# Fitting a helical minibinder to albumin

The binder covers a mostly helical surface on a domain of rabbit albumin, where exposed hydrophobic side chains lie among lysines and arginines. It is a 63-residue minibinder with three helices.

Target sequence: GKSLISAAQERLRCASIQKFGDRAYKAWALVRLSQRFPKADFTDISKIVTDLTKVHKECCHGDLLECADDRADLAKYMCEHQETISSHLKECCDKPILEKAHCIYGLHNDETPAGLPAVAEEFVEDKDVCKNYEEAKDLFLGKFLYEYSRRHPDYSVVLLLRLGKAYEATLKKCCATDDPHACYAKVLDEFQP

Starting binder: MVTPDMIEEAYYRAYALATGDEELGKRYGKEFKELILNESDEELEKTYDFVQDILDMAIDGFN

The two are predicted to dock like this:
């Protein structure tokens, strides 16, 4: 039944968390949740990523009561904030408590908001790119992944993660130069698909 | 069209790459296929997306 399917998926998830580590798993979750909930702001997505990763690690460590409680708490949070997270949450939030989290896990991507500015405006063209990166590297790179991913539900998670890695490498190289904008504008032109 | 065989292969490879255990990966992939044989096409696609994302991470070395 579904409980056996869920257990097998959990087994694979746990092997993956163990192999790739916390940072990589959070990046994967960030990308996928940003594609699924493109209307949510970065603060909400970041909280959901953090809370979901905690839930999965608790379940993987055998802390089953904590895992169940925290999973329910996450679903409750998402339902209380559904107007800002996803128009698709209502269908799940109207379900009984035992079905709610499973429903949310299976949601299709919400529609990307119209009129979003180009990712390049904040992450390439802005004069403060290097300053913002140096102040909080993982936060800035996470924001890049969020903004890119929410605009591209049609891209694979792996492609989006590769773009994030390439962007990180570009900033590490170019922000150390005398003219960072000239450097990373040139390098990013060379990363054509 | 996602098939149970595609899901078996993806699960097997993802698990084997994540753990280094080829034989256990084969066994778990086969077991997982048996669990999902009667799922709807929609549920199979959701399952495949999950498993394939993990496999893609494992192949790329997601370091």
């Amino acid at each position: 039944g579904k409980s056996l399917i869920s257990a097998a998926q959990e087994r694979l998830r746990c092997a993956s968390i163990q192999k790739f580590g916390d940072r990589a798993y959070k990046a994967w979750a960030l990308v996928r949740l940003s594609q699924r909930f493109p209307k949510a702001d970065f603060t909400d997505i970041s909280k959901i990523v953090t809370d979901l990763t905690k839930v999965h690690k608790e379940c993987c460590h055998g802390d089953l009561l904590e895992c169940a409680d925290d999973r329910a708490d996450l679903a409750k949070y998402m339902c209380e904030h559904q107007e800002t997270i996803s128009s698709h949450l209502k269908e799940c939030c109207d379900k009984p408590i035992l079905e709610k989290a499973h429903c949310i896990y299976g949601l299709h991507n919400d529609e990307t908001p119209a009129g979003l500015p180009a990712v390049a405006e904040e992450f390439v063209e802005d004069k403060d790119v290097c300053k913002n990166y140096e102040e909080a590297k993982d936060l800035f790179l996470g924001k890049f992944l969020y903004e890119y991913s929410r605009r591209h539900p049609d891209y694979s998670v792996v492609l989006l993660l590769r773009l994030g890695k390439a962007y990180e490498a570009t900033l590490k190289k170019c922000c150390a130069t005398d003219d960072p904008h000239a450097c990373y504008a040139k390098v990013l032109d060379e990363f054509q698909p | 069209m996602v098939t149970p065989d595609m899901i078996e292969e993806a699960y097997y490879r993802a698990y084997a790459l994540a753990t280094g255990d080829e034989e256990l990966g084969k066994r778990y992939g086969k077991e997982f296929k048996e669990l999902i044989l009667n799922e709807s096409d929609e549920e199979l696609e959701k399952t495949y997306d999950f498993v394939q994302d993990i496999l893609d991470m494992a192949i790329d070395g997601f370091n």

Binder helix 1 lies against albumin's A8, L12 and A15, helix 2 covers the area around albumin's I5, and helix 3 runs past albumin's R13, F20 and W28 toward R162. All structures and effects on binding here are computed rather than measured.

Each design edits the best binder so far, called the working design, and is compared with it. Edited residues always belong to the binder.

## Helix 3 and its neighbors

Q: F50 rests on albumin's Q9 and R13, and D53 on its W28, while E31 and N63 only graze the target. What does E31→W/F50→Q/D53→W/N63→Y do?

A: It is predicted to impair binding severely. No reliable bound arrangement emerges, so contacts cannot show which edit is responsible.

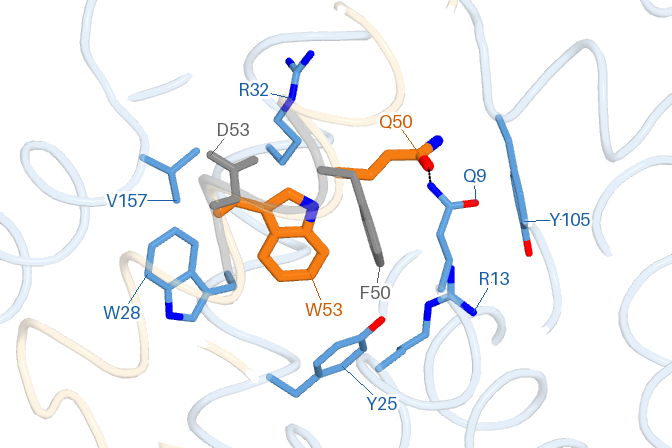
F50→Q/D53→W near albumin's Q9, R13 and W28, with old side chains gray, new ones orange and target residues blue. The close-ups each come from a single predicted structure, whose polar contacts are dashed; the text follows the consensus of the predictions, so the two can differ.

Q: D60 touches albumin's V158 and forms a salt bridge with its R162; G61 has no lasting contact. How does D60→E/G61→L fare?

A: Predicted binding is essentially unchanged, so the starting binder stays. E60 adds a salt bridge to albumin's K165 and L61 reaches its F20, without evident benefit.

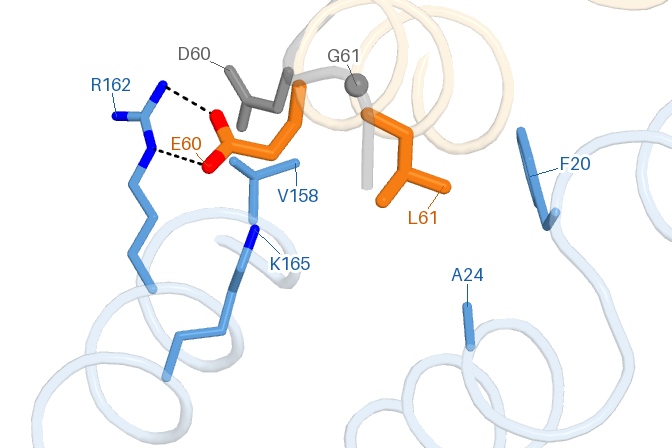
D60→E/G61→L beside albumin's F20, V158, R162 and K165.

Q: Y15 lies on albumin's R11, L12 and A15, A18 on its A15, and F50 on its Q9 and R13; G61 is free. What follows from Y15→F/A18→L/F50→W/G61→L?

A: This set is predicted to improve binding and becomes the working design. F15 keeps the same partners. L18 spreads over albumin's A15, S16, K19 and F20, W50 adds its L12 and W28, and L61 meets its K19 and F20. Burying more nonpolar surface probably helps, though no single edit can be credited.

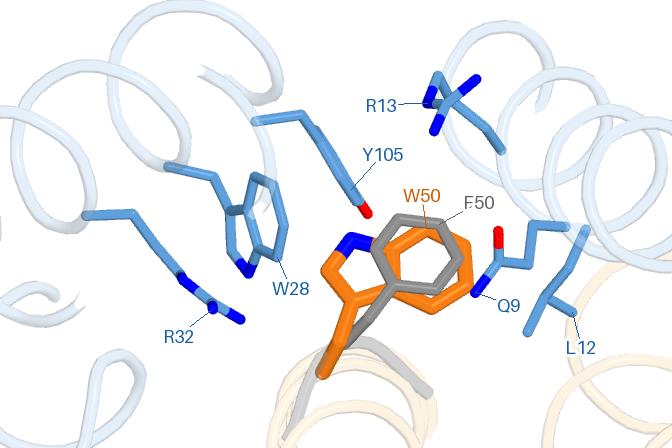
F50→W among albumin's Q9, L12, R13 and W28.

## Around albumin's L12 and A15

Q: T19 only brushes albumin's A15. What happens with T19→Y?

A: Tyrosine is predicted to impair binding greatly. Y19 settles on albumin's A15 while the binder's F15 loses that contact, suggesting that the new ring displaces its neighbor.

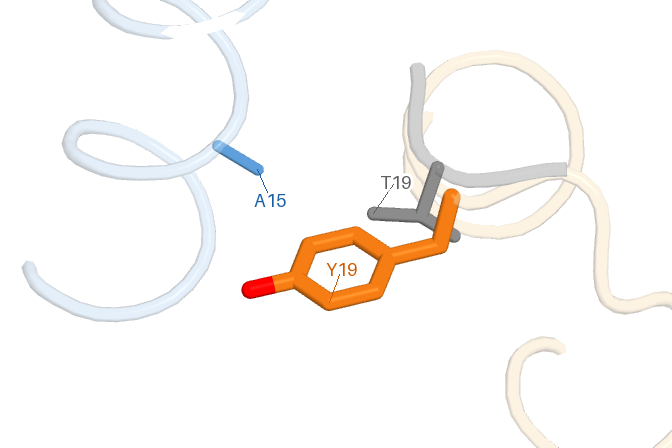
T19→Y next to albumin's A15.

Q: P4 has no stable partner, L35 covers albumin's L4 and I5, K46 hydrogen-bonds to its G106 backbone, and W50 spans its Q9, L12, R13 and W28. What about P4→V/L35→E/K46→F/W50→F?

A: Together they are predicted to impair binding sharply. E35 trades hydrophobic packing for a hydrogen bond to albumin's S6, F46 leans on its Y105 and G106, and F50 misses its L12 and W28. Lost nonpolar coverage is a plausible cause.

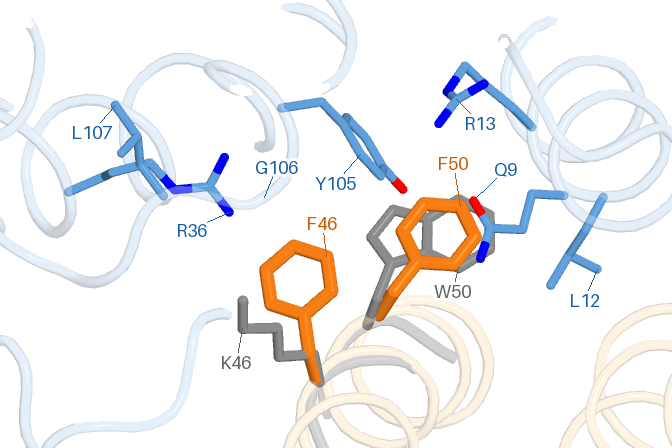
K46→F/W50→F near albumin's Q9, R13, Y105 and G106.

Q: F15 sits against albumin's R11, L12 and A15. What does F15→R do?

A: This edit alone is predicted to impair binding severely, leaving no dependable model of the complex. Arginine probably suits neither the nonpolar patch nor the positive charge of albumin's R11.

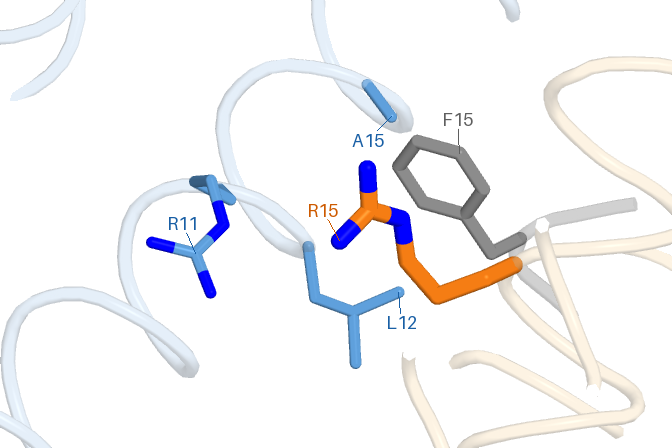
F15→R facing albumin's R11, L12 and A15.

## The rim at albumin's R32 and R162

Q: D49 skims albumin's R32, and D60 contacts its V158 and R162. How does D49→S/D60→E compare?

A: The pair is predicted to improve binding and is carried forward. S49 makes no lasting contact, while E60 keeps the salt bridge and now also lies against albumin's R162. Its longer reach may help, but D60→E brought no gain alongside G61→L earlier, so the serine or the surrounding changes may matter.

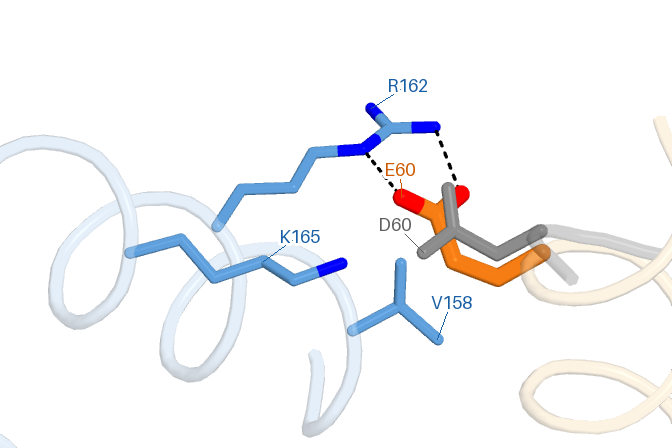
D60→E with albumin's V158, R162 and K165.

## Binder helices 1 and 2

Q: L18 covers albumin's A15, S16, K19 and F20, and the loop residue E39 touches its I5. What comes of L18→T/E39→Y?

A: These edits are predicted to impair binding greatly. Y39 still touches albumin's I5, but T18 loses its S16 and F20. Threonine is probably too short and polar to replace leucine.

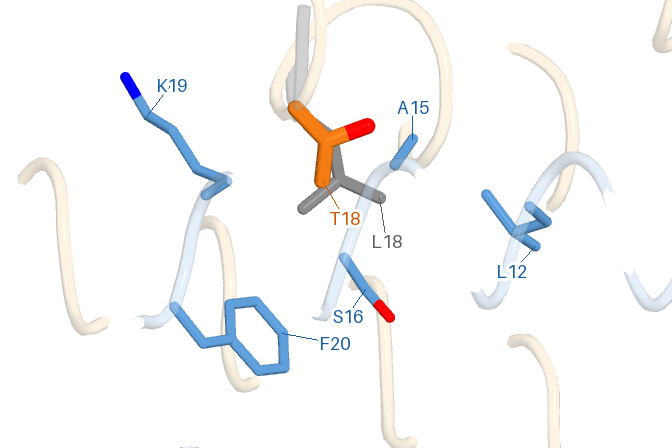
L18→T against albumin's A15, S16, K19 and F20.

Q: F15 and L18 line albumin's helix from R11 to F20, F32 meets its A8 and Q9, and F62 now lacks a stable partner. What does F15→Q/L18→S/F32→H/F62→Y do?

A: The design is predicted to impair binding heavily. Q15 retains only albumin's L12, S18 loses its K19, and H32 hardly reaches the surface. Y62 finds albumin's K19 and F20, apparently too little to offset the loss of hydrophobic side chains.

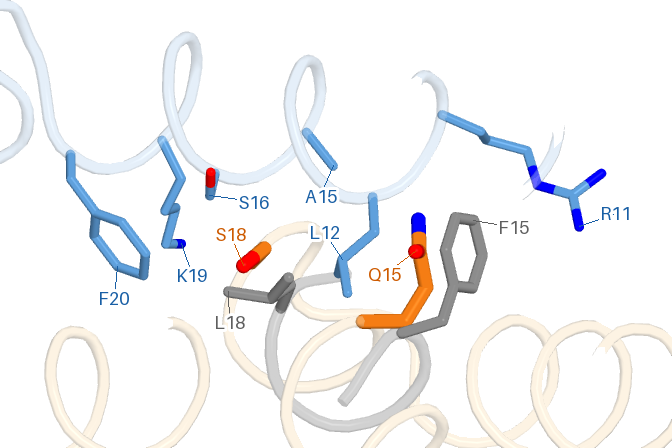
F15→Q/L18→S along albumin's R11, L12, A15 and F20.

## Along helix 3

Q: K46 rests against albumin's G106. What is the effect of K46→I?

A: Binding is predicted to stay about level, and the edit is not kept. I46 touches albumin's H108 instead, perhaps an even exchange of peripheral contacts.

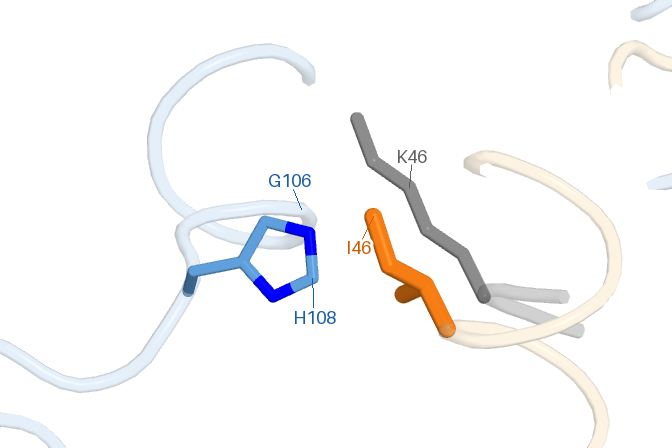
K46→I beside albumin's G106 and H108.

Q: K46 touches albumin's G106, W50 its Q9, L12, R13 and Y105, and M57 its F20, W28 and L161; F62 is unengaged. How does K46→L/W50→Y/M57→Y/F62→E fare?

A: Little change in binding is predicted, and the working design stands. L46 adds albumin's Y105, Y50 shifts to its W28 and Y105, Y57 hydrogen-bonds to its A24 backbone, and E62 pairs with its K19. These gains may balance the lost tryptophan contacts.

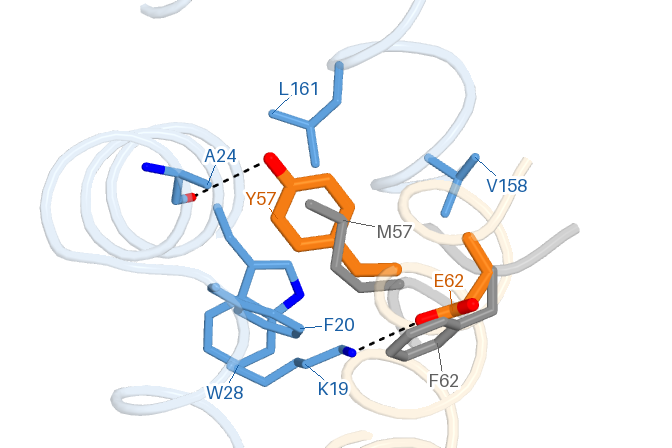
M57→Y/F62→E near albumin's K19, F20, A24 and W28.

Q: F62 holds no steady contact with albumin. What happens with F62→Q?

A: Glutamine is predicted to improve binding and joins the working design. Q62 has no steady partner either, so direct contacts do not explain the gain. A polar side chain may simply suit an exposed position better.

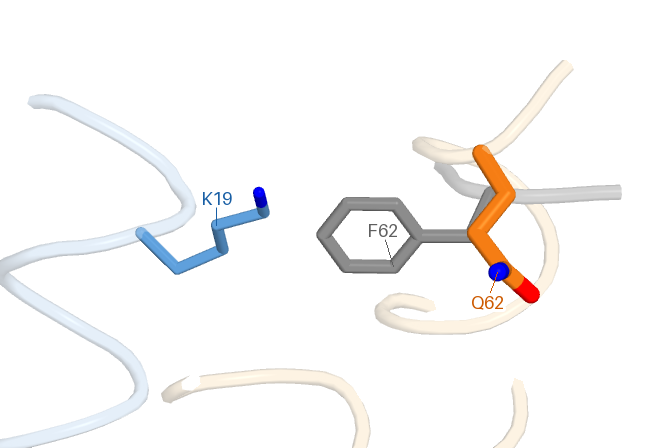
F62→Q near albumin's K19.

Q: L17 grazes albumin's K19, and W50 lies on its Q9, L12 and R13. What about L17→E/W50→H?

A: This pair is predicted to impair binding. E17 forms no salt bridge, and H50 exchanges the packing for hydrogen bonds to albumin's R32 and Y105. Those bonds probably cannot replace a broad ring.

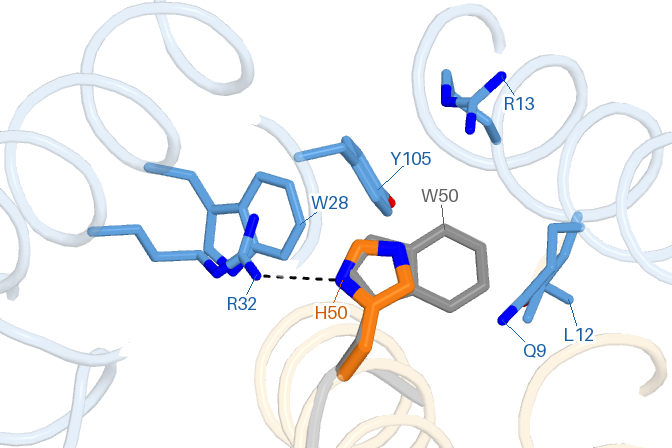
W50→H among albumin's L12, R13, R32 and Y105.

Q: W50 covers albumin's Q9, L12 and R13, I54 its L12 and W28, M57 its F20, W28 and L161, and L61 its K19 and F20. What does W50→H/I54→Y/M57→Y/L61→E do?

A: The combination is predicted to impair binding severely. H50 nearly loses touch, although both tyrosines contact albumin's S16 and W28, and E61 pairs with its K165. Since Y57 was tolerated earlier, likelier causes are the small H50, crowding by Y54, or a charge beside albumin's F20.

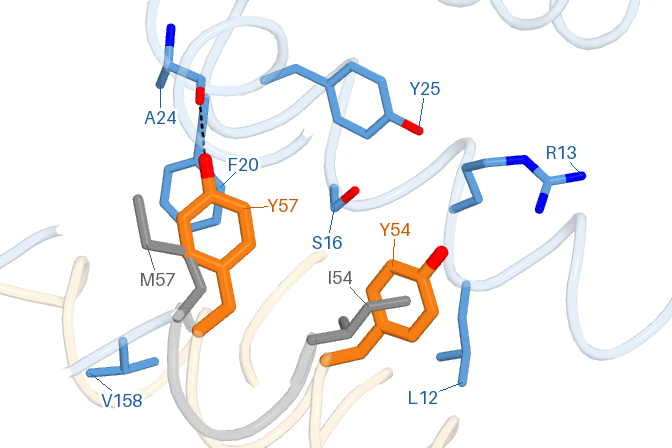
I54→Y/M57→Y against albumin's L12, S16, F20 and A24.

Q: K46 hydrogen-bonds to albumin's G106 backbone, and W50 contacts its Q9, L12 and R13. How does K46→I/W50→F compare?

A: It is predicted to impair binding greatly. I46 loses the hydrogen bond, and F50 no longer reaches albumin's L12. K46→I alone was neutral in an earlier working design, which points to the smaller ring as the likely cause.

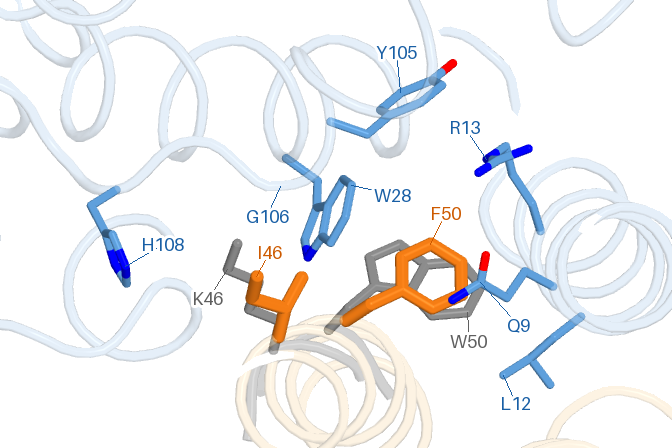
K46→I/W50→F near albumin's Q9, L12, R13 and G106.

## The whole interface

The best design carries Y15→F/A18→L/D49→S/F50→W/D60→E/G61→L/F62→Q, which together are predicted to improve binding greatly over the start.

Final binder: MVTPDMIEEAYYRAFALLTGDEELGKRYGKEFKELILNESDEELEKTYSWVQDILDMAIELQN

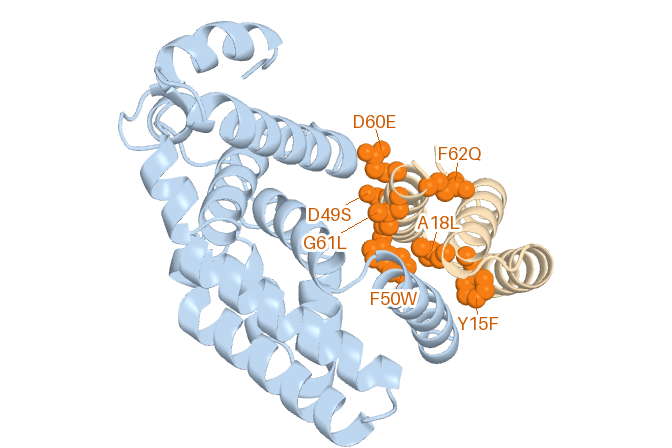
The final complex, with albumin pale blue, the binder pale orange and side chains that differ from the start as orange spheres.

The predictions favor broad hydrophobic coverage of albumin's L12, A15, F20 and W28. On the binder, that means an aromatic ring at 15, leucines at 18 and 61, and tryptophan at 50, supported by Y11, I54 and M57. Binder residues F32 and L35 extend the coverage toward albumin's A8 and I5. At the rim, the favored binder has glutamate at 60, facing albumin's R162, and uncharged polar residues at 49 and 62. Most of these preferences are inferred from combined edits.

The predictions disfavor a positive charge at binder position 15, small polar residues at 18, a bulky ring at 19, and phenylalanine or histidine at 50. Extra hydrogen bonds and salt bridges are not expected to be a reliable substitute for hydrophobic packing.